The target is a bacterial ribonuclease H: MKSVKLFSDGSCLGNPGAGGWAYILQYGDAIKKASGAEAMTTNNQMELTAAIMGLSALKQPCRVELFTDSEYVVKAISSWLAKWVATDFKGKKNADLWRRYLAAAAPHEIKASWVKGHAGHPQNEECDAMARAAAEAIKG

The starting binder is a nanobody (VHH) of 115 residues: QLQLVESGGGLVQAGGSMRLSCAASRNIRLYVMGWHRQAPGKQRELVAKIYYGFAIYADSVKGRFTISRDNTKNTVYLQMNSLKVEDTAVYYCAALNVLSLLLYWGQGTQVTVSS

The predicted pose of the binder on its target:
């Protein structure tokens, strides 16, 4: 099983508002980057979408270390999600996106690590820039 | 298609213990696994359910019953301690696919608690 690093970030110009997501997948010397945008979304939705899109780009089961500055994403993956699933997301937002996460994550072993935003983490800073650019491009 | 096979039911004296097992035909990683029971003349009710390490119990069984899972054996267990006559029921294993939301049931196993 390959070990990969996934860096993700989301950006939203309003909350709700125009938003963007980005990821960088890294395996040795191999790097894959992508971004996308949504015209009406929230910051938490873009943070989660970035992780979903990165996981969905993997073509085989992997051991994934996910790096994000989203406490929402890290805490949910590491702790809250088991309870949310067991209670059928009663009273919780973004159930449909979290089910997309569960589908994308299913083949993989995931460890989420929180990184401090704007603290000199190059890959996450690049994801932030890509996500913001995507949000600006769709703003209109 | 998921198949669920319960085992471990039977007759037990009040105050006793019993362990039910539920073997699944596939990996259970993406399922909320659970136990329900149906006493004569009553509606089927949730006893316990588990997803990863998070378990939920009916109030009537808290502190007496423990649900657990062994992913390497695709098996879920219900350890029942301090059994009461009121625990007499057919116990059903249930599995809810977290992606499709399809619900699967086992055939049930009888648990009879005698005074």
């Amino acid at each position: 099983m390959k070990s990969v690093k996934l860096f993700s970030d989301g950006s939203c110009l309003g909350n709700p508002g125009a938003g963007g997501w980005a990821y960088i997948l890294q395996y040795g010397d191999a790097i894959k980057k992508a971004s996308g945008a949504e015209a009406m979304t929230t910051n938490n939705q873009m943070e989660l979408t970035a992780a979903i899109m990165g996981l969905s780009a993997l073509k085989q089961p992997c051991r994934v270390e996910l790096f994000t500055d989203s406490e929402y994403v890290v805490k949910a993956i590491s702790s809250w999600l088991a309870k949310w699933v067991a209670t059928d997301f009663k009273g919780k937002k973004n159930a449909d996106l979290w089910r997309r996460y569960l589908a994308a994550a299913a083949p993989h072993e995931i460890k989420a690590s929180w990184v401090k935003g704007h603290a000199g983490h190059p890959q996450n800073e690049e994801c932030d820039a890509m996500a913001r650019a995507a949000a600006e491009a769709i703003k209109g | 298609q998921l198949q669920l096979v319960e085992s471990g039911g039977g007759l037990v004296q009040a105050g006793g213990s019993m362990r039910l097992s539920c073997a699944a035909s596939r990996n259970i990683r993406l399922y909320v696994m659970g136990w329900h029971r149906q006493a004569p003349g009553k509606q089927r009710e949730l006893v316990a359910k588990i997803y990863y390490g998070f378990a939920i119990y009916a109030d009537s069984v808290k502190g007496r019953f423990t649900i657990s899972r062994d992913n390497t054996k695709n098996t879920v267990y219900l350890q029942m301690n301090s059994l009461k006559v009121e625990d007499t029921a057919v116990y059903y294993c249930a599995a809810l696919n977290v992606l499709s939301l399809l619900l699967y049931w086992g055939q049930g196993t009888q648990v009879t608690v005698s005074s």

The site is largely helical. One stretch of the target contributes Ala82, Lys83, Val85, Ala86 and Thr87, a loop adds Asp88, and a second stretch supplies Arg99, Leu102, Ala103 and Ala106. Residues are numbered sequentially along each chain, without an antibody numbering scheme. All structures and outcomes are computational predictions, untested by experiment. Each round alters the binder and is compared with the template, the best design up to that point.

## Round 1: Phe54Lys

Phe54Lys, in CDR2, ranks worse than the starting design and is set aside. The phenylalanine rests against target Ala82, Lys83 and Ala86, whereas the variant cannot be placed reliably on the target. A plausible reason is that lysine gives up a flat nonpolar face and brings a positive charge toward target Lys83.

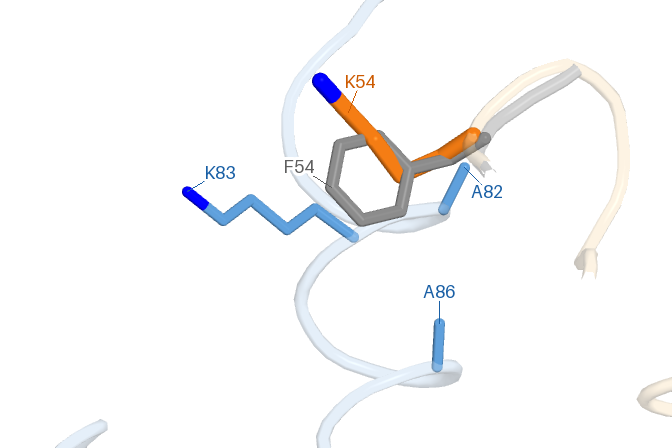
Phe54Lys beside target Ala82, Lys83 and Ala86, with the old side chain in gray, the new one in orange and target residues in blue. Here and below, any dashes link polar atoms that lie close in one sampled model; some don't hold up in repeat predictions, and the text doesn't count them.

## Round 2: Val32Trp + Leu99Ile

With Val32Trp + Leu99Ile, the design ranks worse. In the template, Val32 of CDR1 meets target Val85, and Leu99 of CDR3 lies against target Leu102 and Ala103. The variant has no dependable binding geometry. Tryptophan may be too bulky, or the branching of isoleucine may fit poorly, but the two effects cannot be separated.

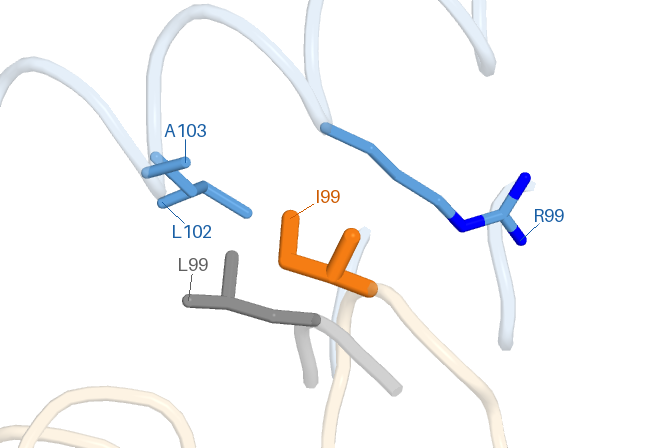
Leu99Ile with target Arg99, Leu102 and Ala103.

## Round 3: Lys49Gly

Lys49Gly leaves the ranking about level, and the template keeps its lysine. This CDR2 residue donates a hydrogen bond to the backbone of target Ala86. Glycine makes no persistent contact, and the binder adopts a different pose. The bond appears dispensable for the ranking, although it may help to set the orientation.

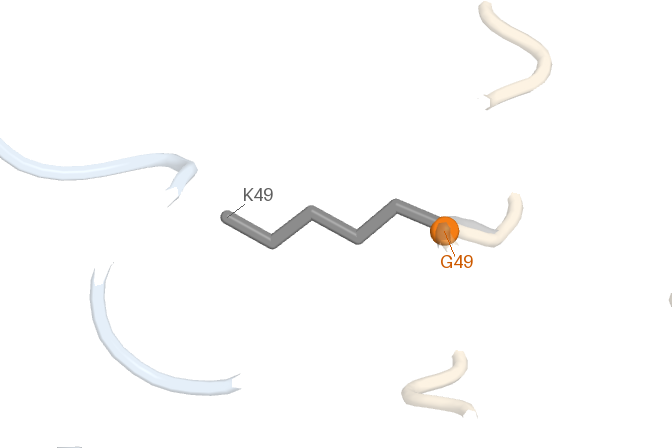
Lys49Gly, with the old binder laid onto the new pose and no target residue near enough to draw.

## Round 4: Leu101Arg + Leu103Gln

The CDR3 pair Leu101Arg + Leu103Gln ranks better and becomes the template. Binder Leu101 only grazes target Asp88 and Arg99, while arginine forms a salt bridge with Asp88, at the price of approaching the like charge of Arg99. Binder position 103 has no lasting contact before or after. The salt bridge is an attractive explanation, but this round alone cannot divide the gain between the changes.

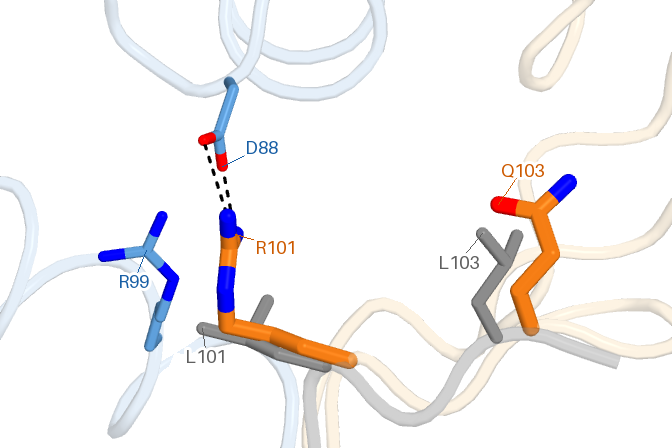
Leu101Arg + Leu103Gln with target Asp88 and Arg99.

## Round 5: Leu30Ile + Tyr51Val

Leu30Ile + Tyr51Val ranks far worse than the new template. Beforehand, Leu30 of CDR1 touches target Ala106, and Tyr51 of CDR2 covers target Ala82, Val85 and Ala86; afterward, the binder's placement is uncertain. Both new side chains branch at the beta carbon, and valine has much less reach than tyrosine, so either change could spoil the fit.

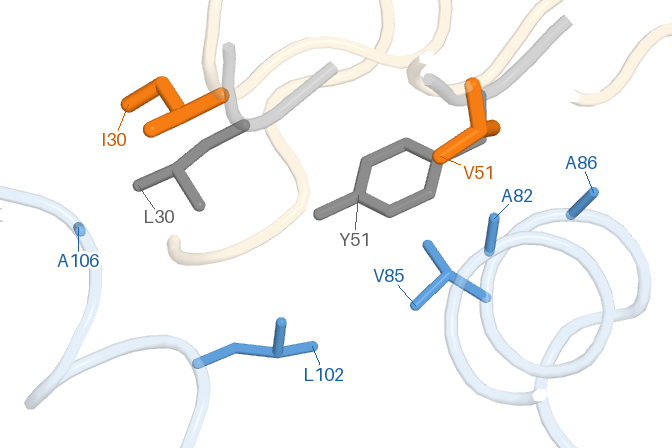
Leu30Ile + Tyr51Val with target Ala82, Val85, Ala86, Leu102 and Ala106.

## Round 6: Arg101Asn

A worse ranking follows Arg101Asn, so arginine stays. The short, neutral asparagine loses the salt bridge to target Asp88 and finds no stable contact in its place. Because binder Gln103 is unchanged, this comparison isolates position 101 and suggests that attraction to Asp88 outweighs any repulsion from target Arg99.

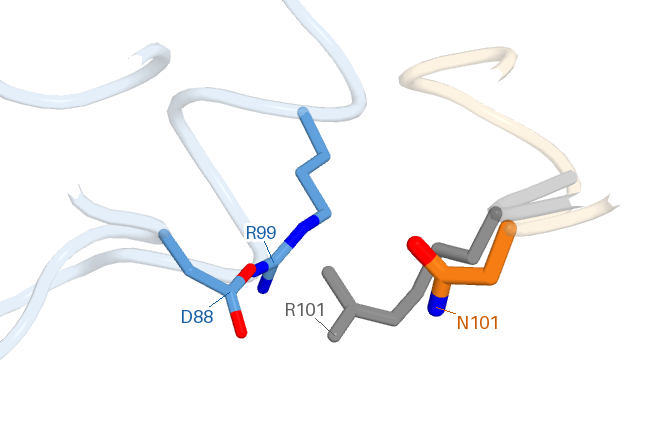
Arg101Asn near target Asp88 and Arg99.

## Round 7: Tyr51Phe

Tyr51Phe ranks better and is carried forward. Without its hydroxyl, the ring still sits against target Ala82 and Val85 but no longer meets Ala86. In CDR3, binder Val98 gains a backbone hydrogen bond to target Arg99, and binder Leu99 now leans on the same arginine. Removing the polar group may let the binder settle more favorably, with part of the benefit arising away from the changed residue.

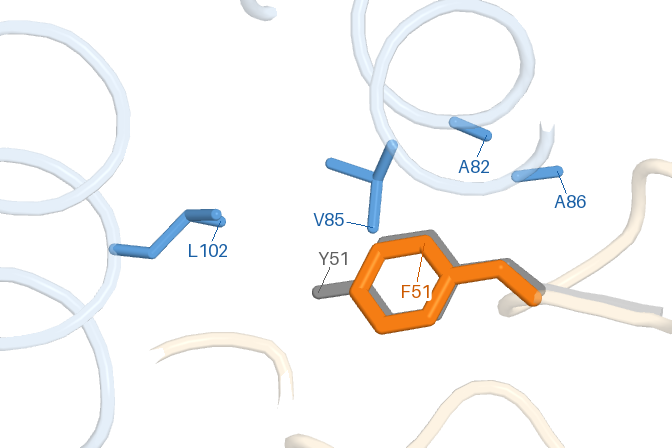
Tyr51Phe among target Ala82, Val85, Ala86 and Leu102.

## Round 8: Arg29Ser + Ile56Ser

Together, Arg29Ser + Ile56Ser rank worse, and neither is retained. Arg29 of CDR1 forms hydrogen bonds to the target backbone at Ala106 and His108, while Ile56 of CDR2 contacts target Ala86. Neither serine engages the target consistently, presumably because both are too short. How much each loss costs remains unresolved.

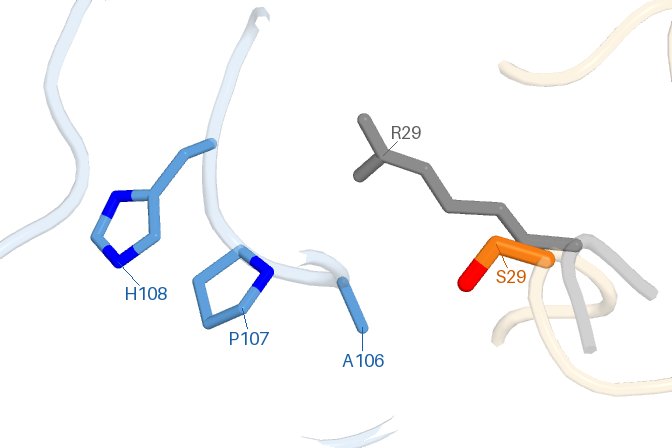
Arg29Ser with target Ala106, Pro107 and His108.

## Round 9: Leu99Gln

The design carrying Leu99Gln ranks worse. Binder Leu99 lies against target Arg99 and Ala103, and glutamine keeps only the alanine contact. A new contact between binder Ile56 and target Thr87 does not compensate. A polar amide is probably a poorer partner than leucine for an alanine methyl group and the hydrocarbon stem of an arginine.

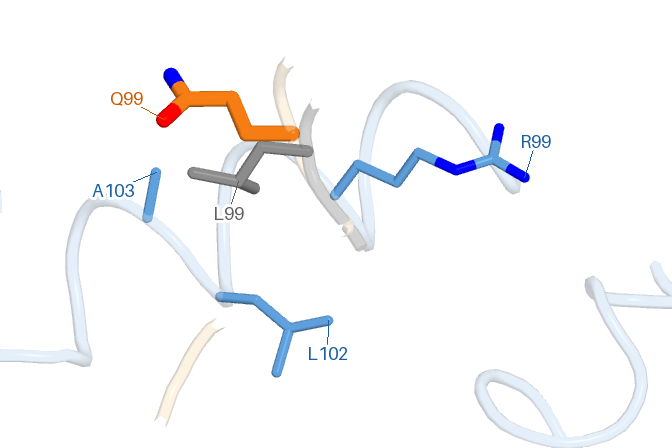
Leu99Gln beside target Arg99, Leu102 and Ala103.

## Round 10: Phe54Tyr + Arg101Lys

Phe54Tyr + Arg101Lys ranks about the same, leaving the template as it is. Tyrosine covers target Ala82, Lys83 and Ala86 just as phenylalanine does. Lysine preserves both the salt bridge to target Asp88 and the proximity to target Arg99. Unless opposing effects cancel, these binder positions seem to depend on chemical class: an aromatic ring at 54 and a long cation at 101.

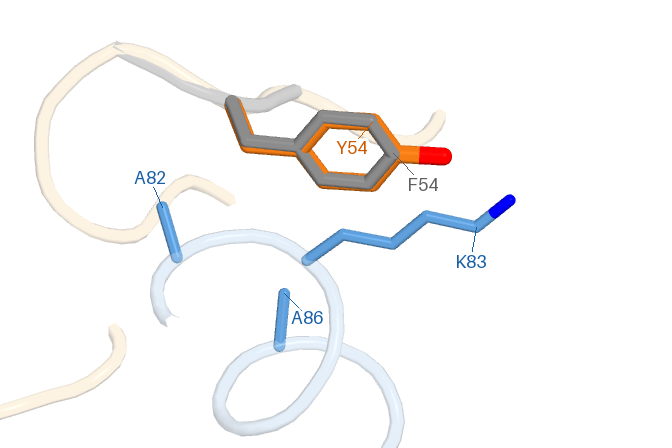
Phe54Tyr with target Ala82, Lys83 and Ala86.

## Round 11: Leu96Phe

Leu96Phe, in CDR3, earns a better ranking and joins the template. Leucine has no regular contact with the target, but the larger phenylalanine reaches target Asp88 and rests against it. The ring probably fills unused space beside the aspartate that binder Arg101 already engages, extending the interface without adding charge.

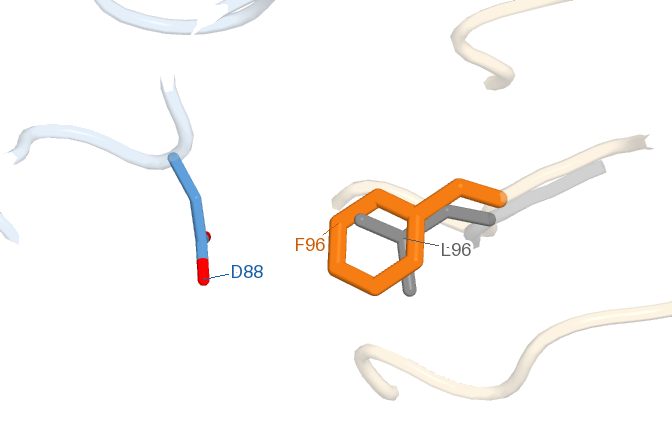
Leu96Phe next to target Asp88.

## Round 12: Leu30Ile

On its own, Leu30Ile ranks far worse. In the current template, Leu30 fits against target Leu102 and Ala106, whereas isoleucine merely brushes Ala106. Binder Val32, Phe96 and Leu99 also lose their respective contacts with target Ala86, Asp88 and Arg99, although Leu99 picks up target Leu102.

Since the two residues are isomers, shape is the likely cause: moving a branch toward the backbone appears to disturb the fit well beyond CDR1. This change could also account for round 5, which therefore says little about Tyr51Val itself.

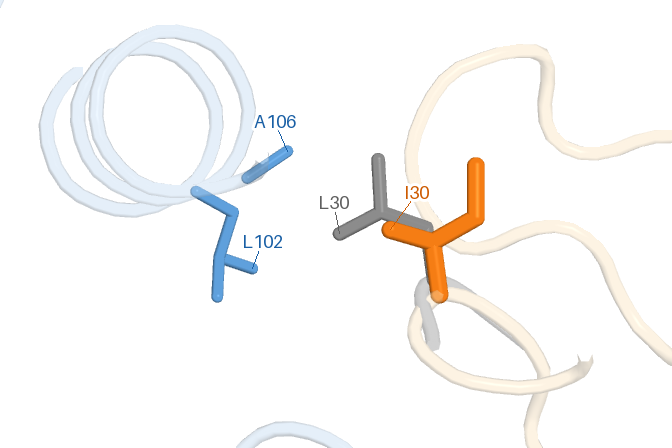
Leu30Ile with target Leu102 and Ala106.

## Round 13: Lys49Trp + Arg101Asp

The combination Lys49Trp + Arg101Asp ranks worse. The pose changes, and binder position 49 trades its hydrogen bond to the backbone of target Ala86 for contact with target Ala106 and Pro107, across the site. Binder Asp101 loses the salt bridge and has no steady partner. Repulsion from target Asp88 and the bulk of tryptophan are both possible causes.

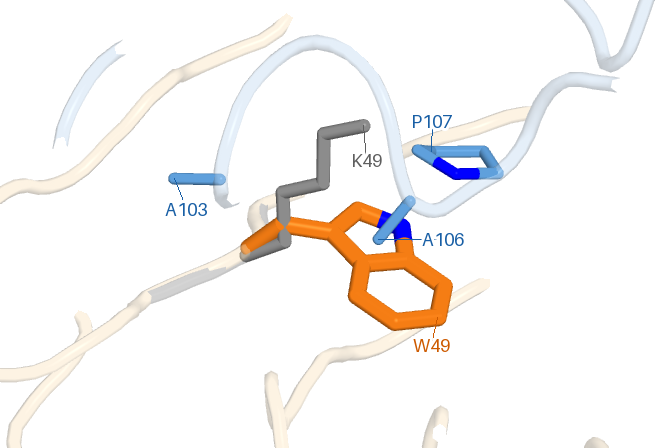
Lys49Trp with target Ala103, Ala106 and Pro107, the old binder laid onto the new pose.

## Round 14: Val98His

Val98His, in CDR3, makes the ranking far worse. Histidine keeps the valine's contact with target Val85 and adds target Leu102, while binder Phe96 parts from target Asp88. These differences hardly explain so large a drop. Possibly a larger, polar ring is costly to bury between hydrophobic side chains, even where it touches more of them.

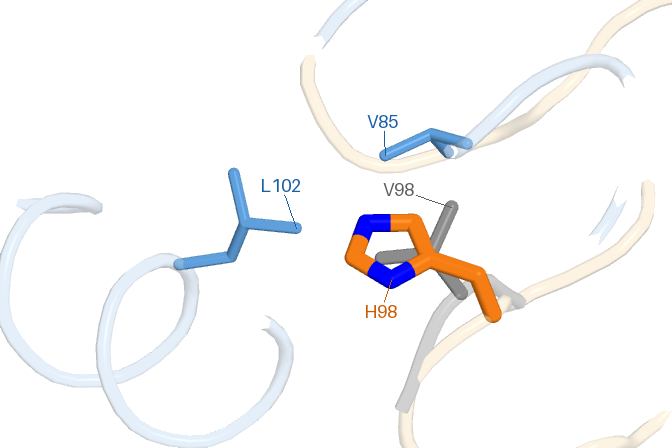
Val98His beside target Val85 and Leu102.

## Round 15: Phe96Lys + Leu99Asp

With Phe96Lys + Leu99Asp, the design ranks far worse, and the template stands. Close contacts become marginal for binder position 96 at target Asp88 and for binder position 99 at target Arg99 and Ala103. Binder Val98 gains target Leu102, but binder Val32 loses target Ala86.

Each new charge lies near an opposite one on the target, yet neither forms a salt bridge. The pair probably sacrifices nonpolar packing without achieving the geometry that ion pairing needs, though the share of each change is unknown.

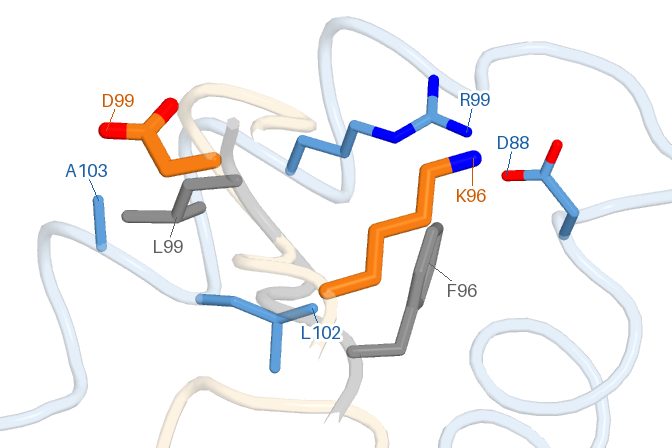
Phe96Lys + Leu99Asp with target Asp88, Arg99, Leu102 and Ala103.

## The final template and what the site favors

The best design of the series carries Tyr51Phe + Leu96Phe + Leu101Arg + Leu103Gln. It ranks far better than the starting design, and its interface is predicted with confidence.

Its sequence is: QLQLVESGGGLVQAGGSMRLSCAASRNIRLYVMGWHRQAPGKQRELVAKIFYGFAIYADSVKGRFTISRDNTKNTVYLQMNSLKVEDTAVYYCAAFNVLSRLQYWGQGTQVTVSS

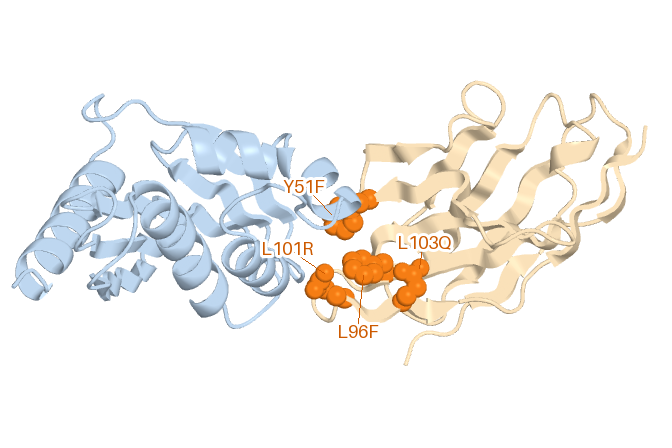
The whole final complex, with the target in pale blue, the binder in pale orange and the side chains that differ from the start as orange spheres.

The predictions favor a mostly nonpolar binder surface fitted closely to the target's helices. In CDR2, aromatic rings cover the patch around target Ala82, Val85 and Ala86, with phenylalanine preferred to tyrosine at position 51 and either apparently acceptable at 54. Aliphatic binder residues continue this surface: Leu30 against target Leu102 and Ala106, Val98 against target Val85, and Leu99 against target Arg99 and Ala103. At target Asp88, the favored arrangement combines packing by binder Phe96 with a salt bridge from position 101, supplied by arginine or probably lysine.

Binder Val32 and Ile56 add nonpolar contact and Arg29 bonds to the target backbone, but the evidence for them comes only from paired changes. Binder Lys49 may matter more to pose than to rank, and Gln103 has no demonstrated role.

The predictions argue against isoleucine at binder position 30, lysine at 54, histidine at 98, glutamine at 99 and asparagine at 101. They also disfavor replacing the nonpolar residues at 96 and 99 together with charged ones, even when those charges appear to complement the target.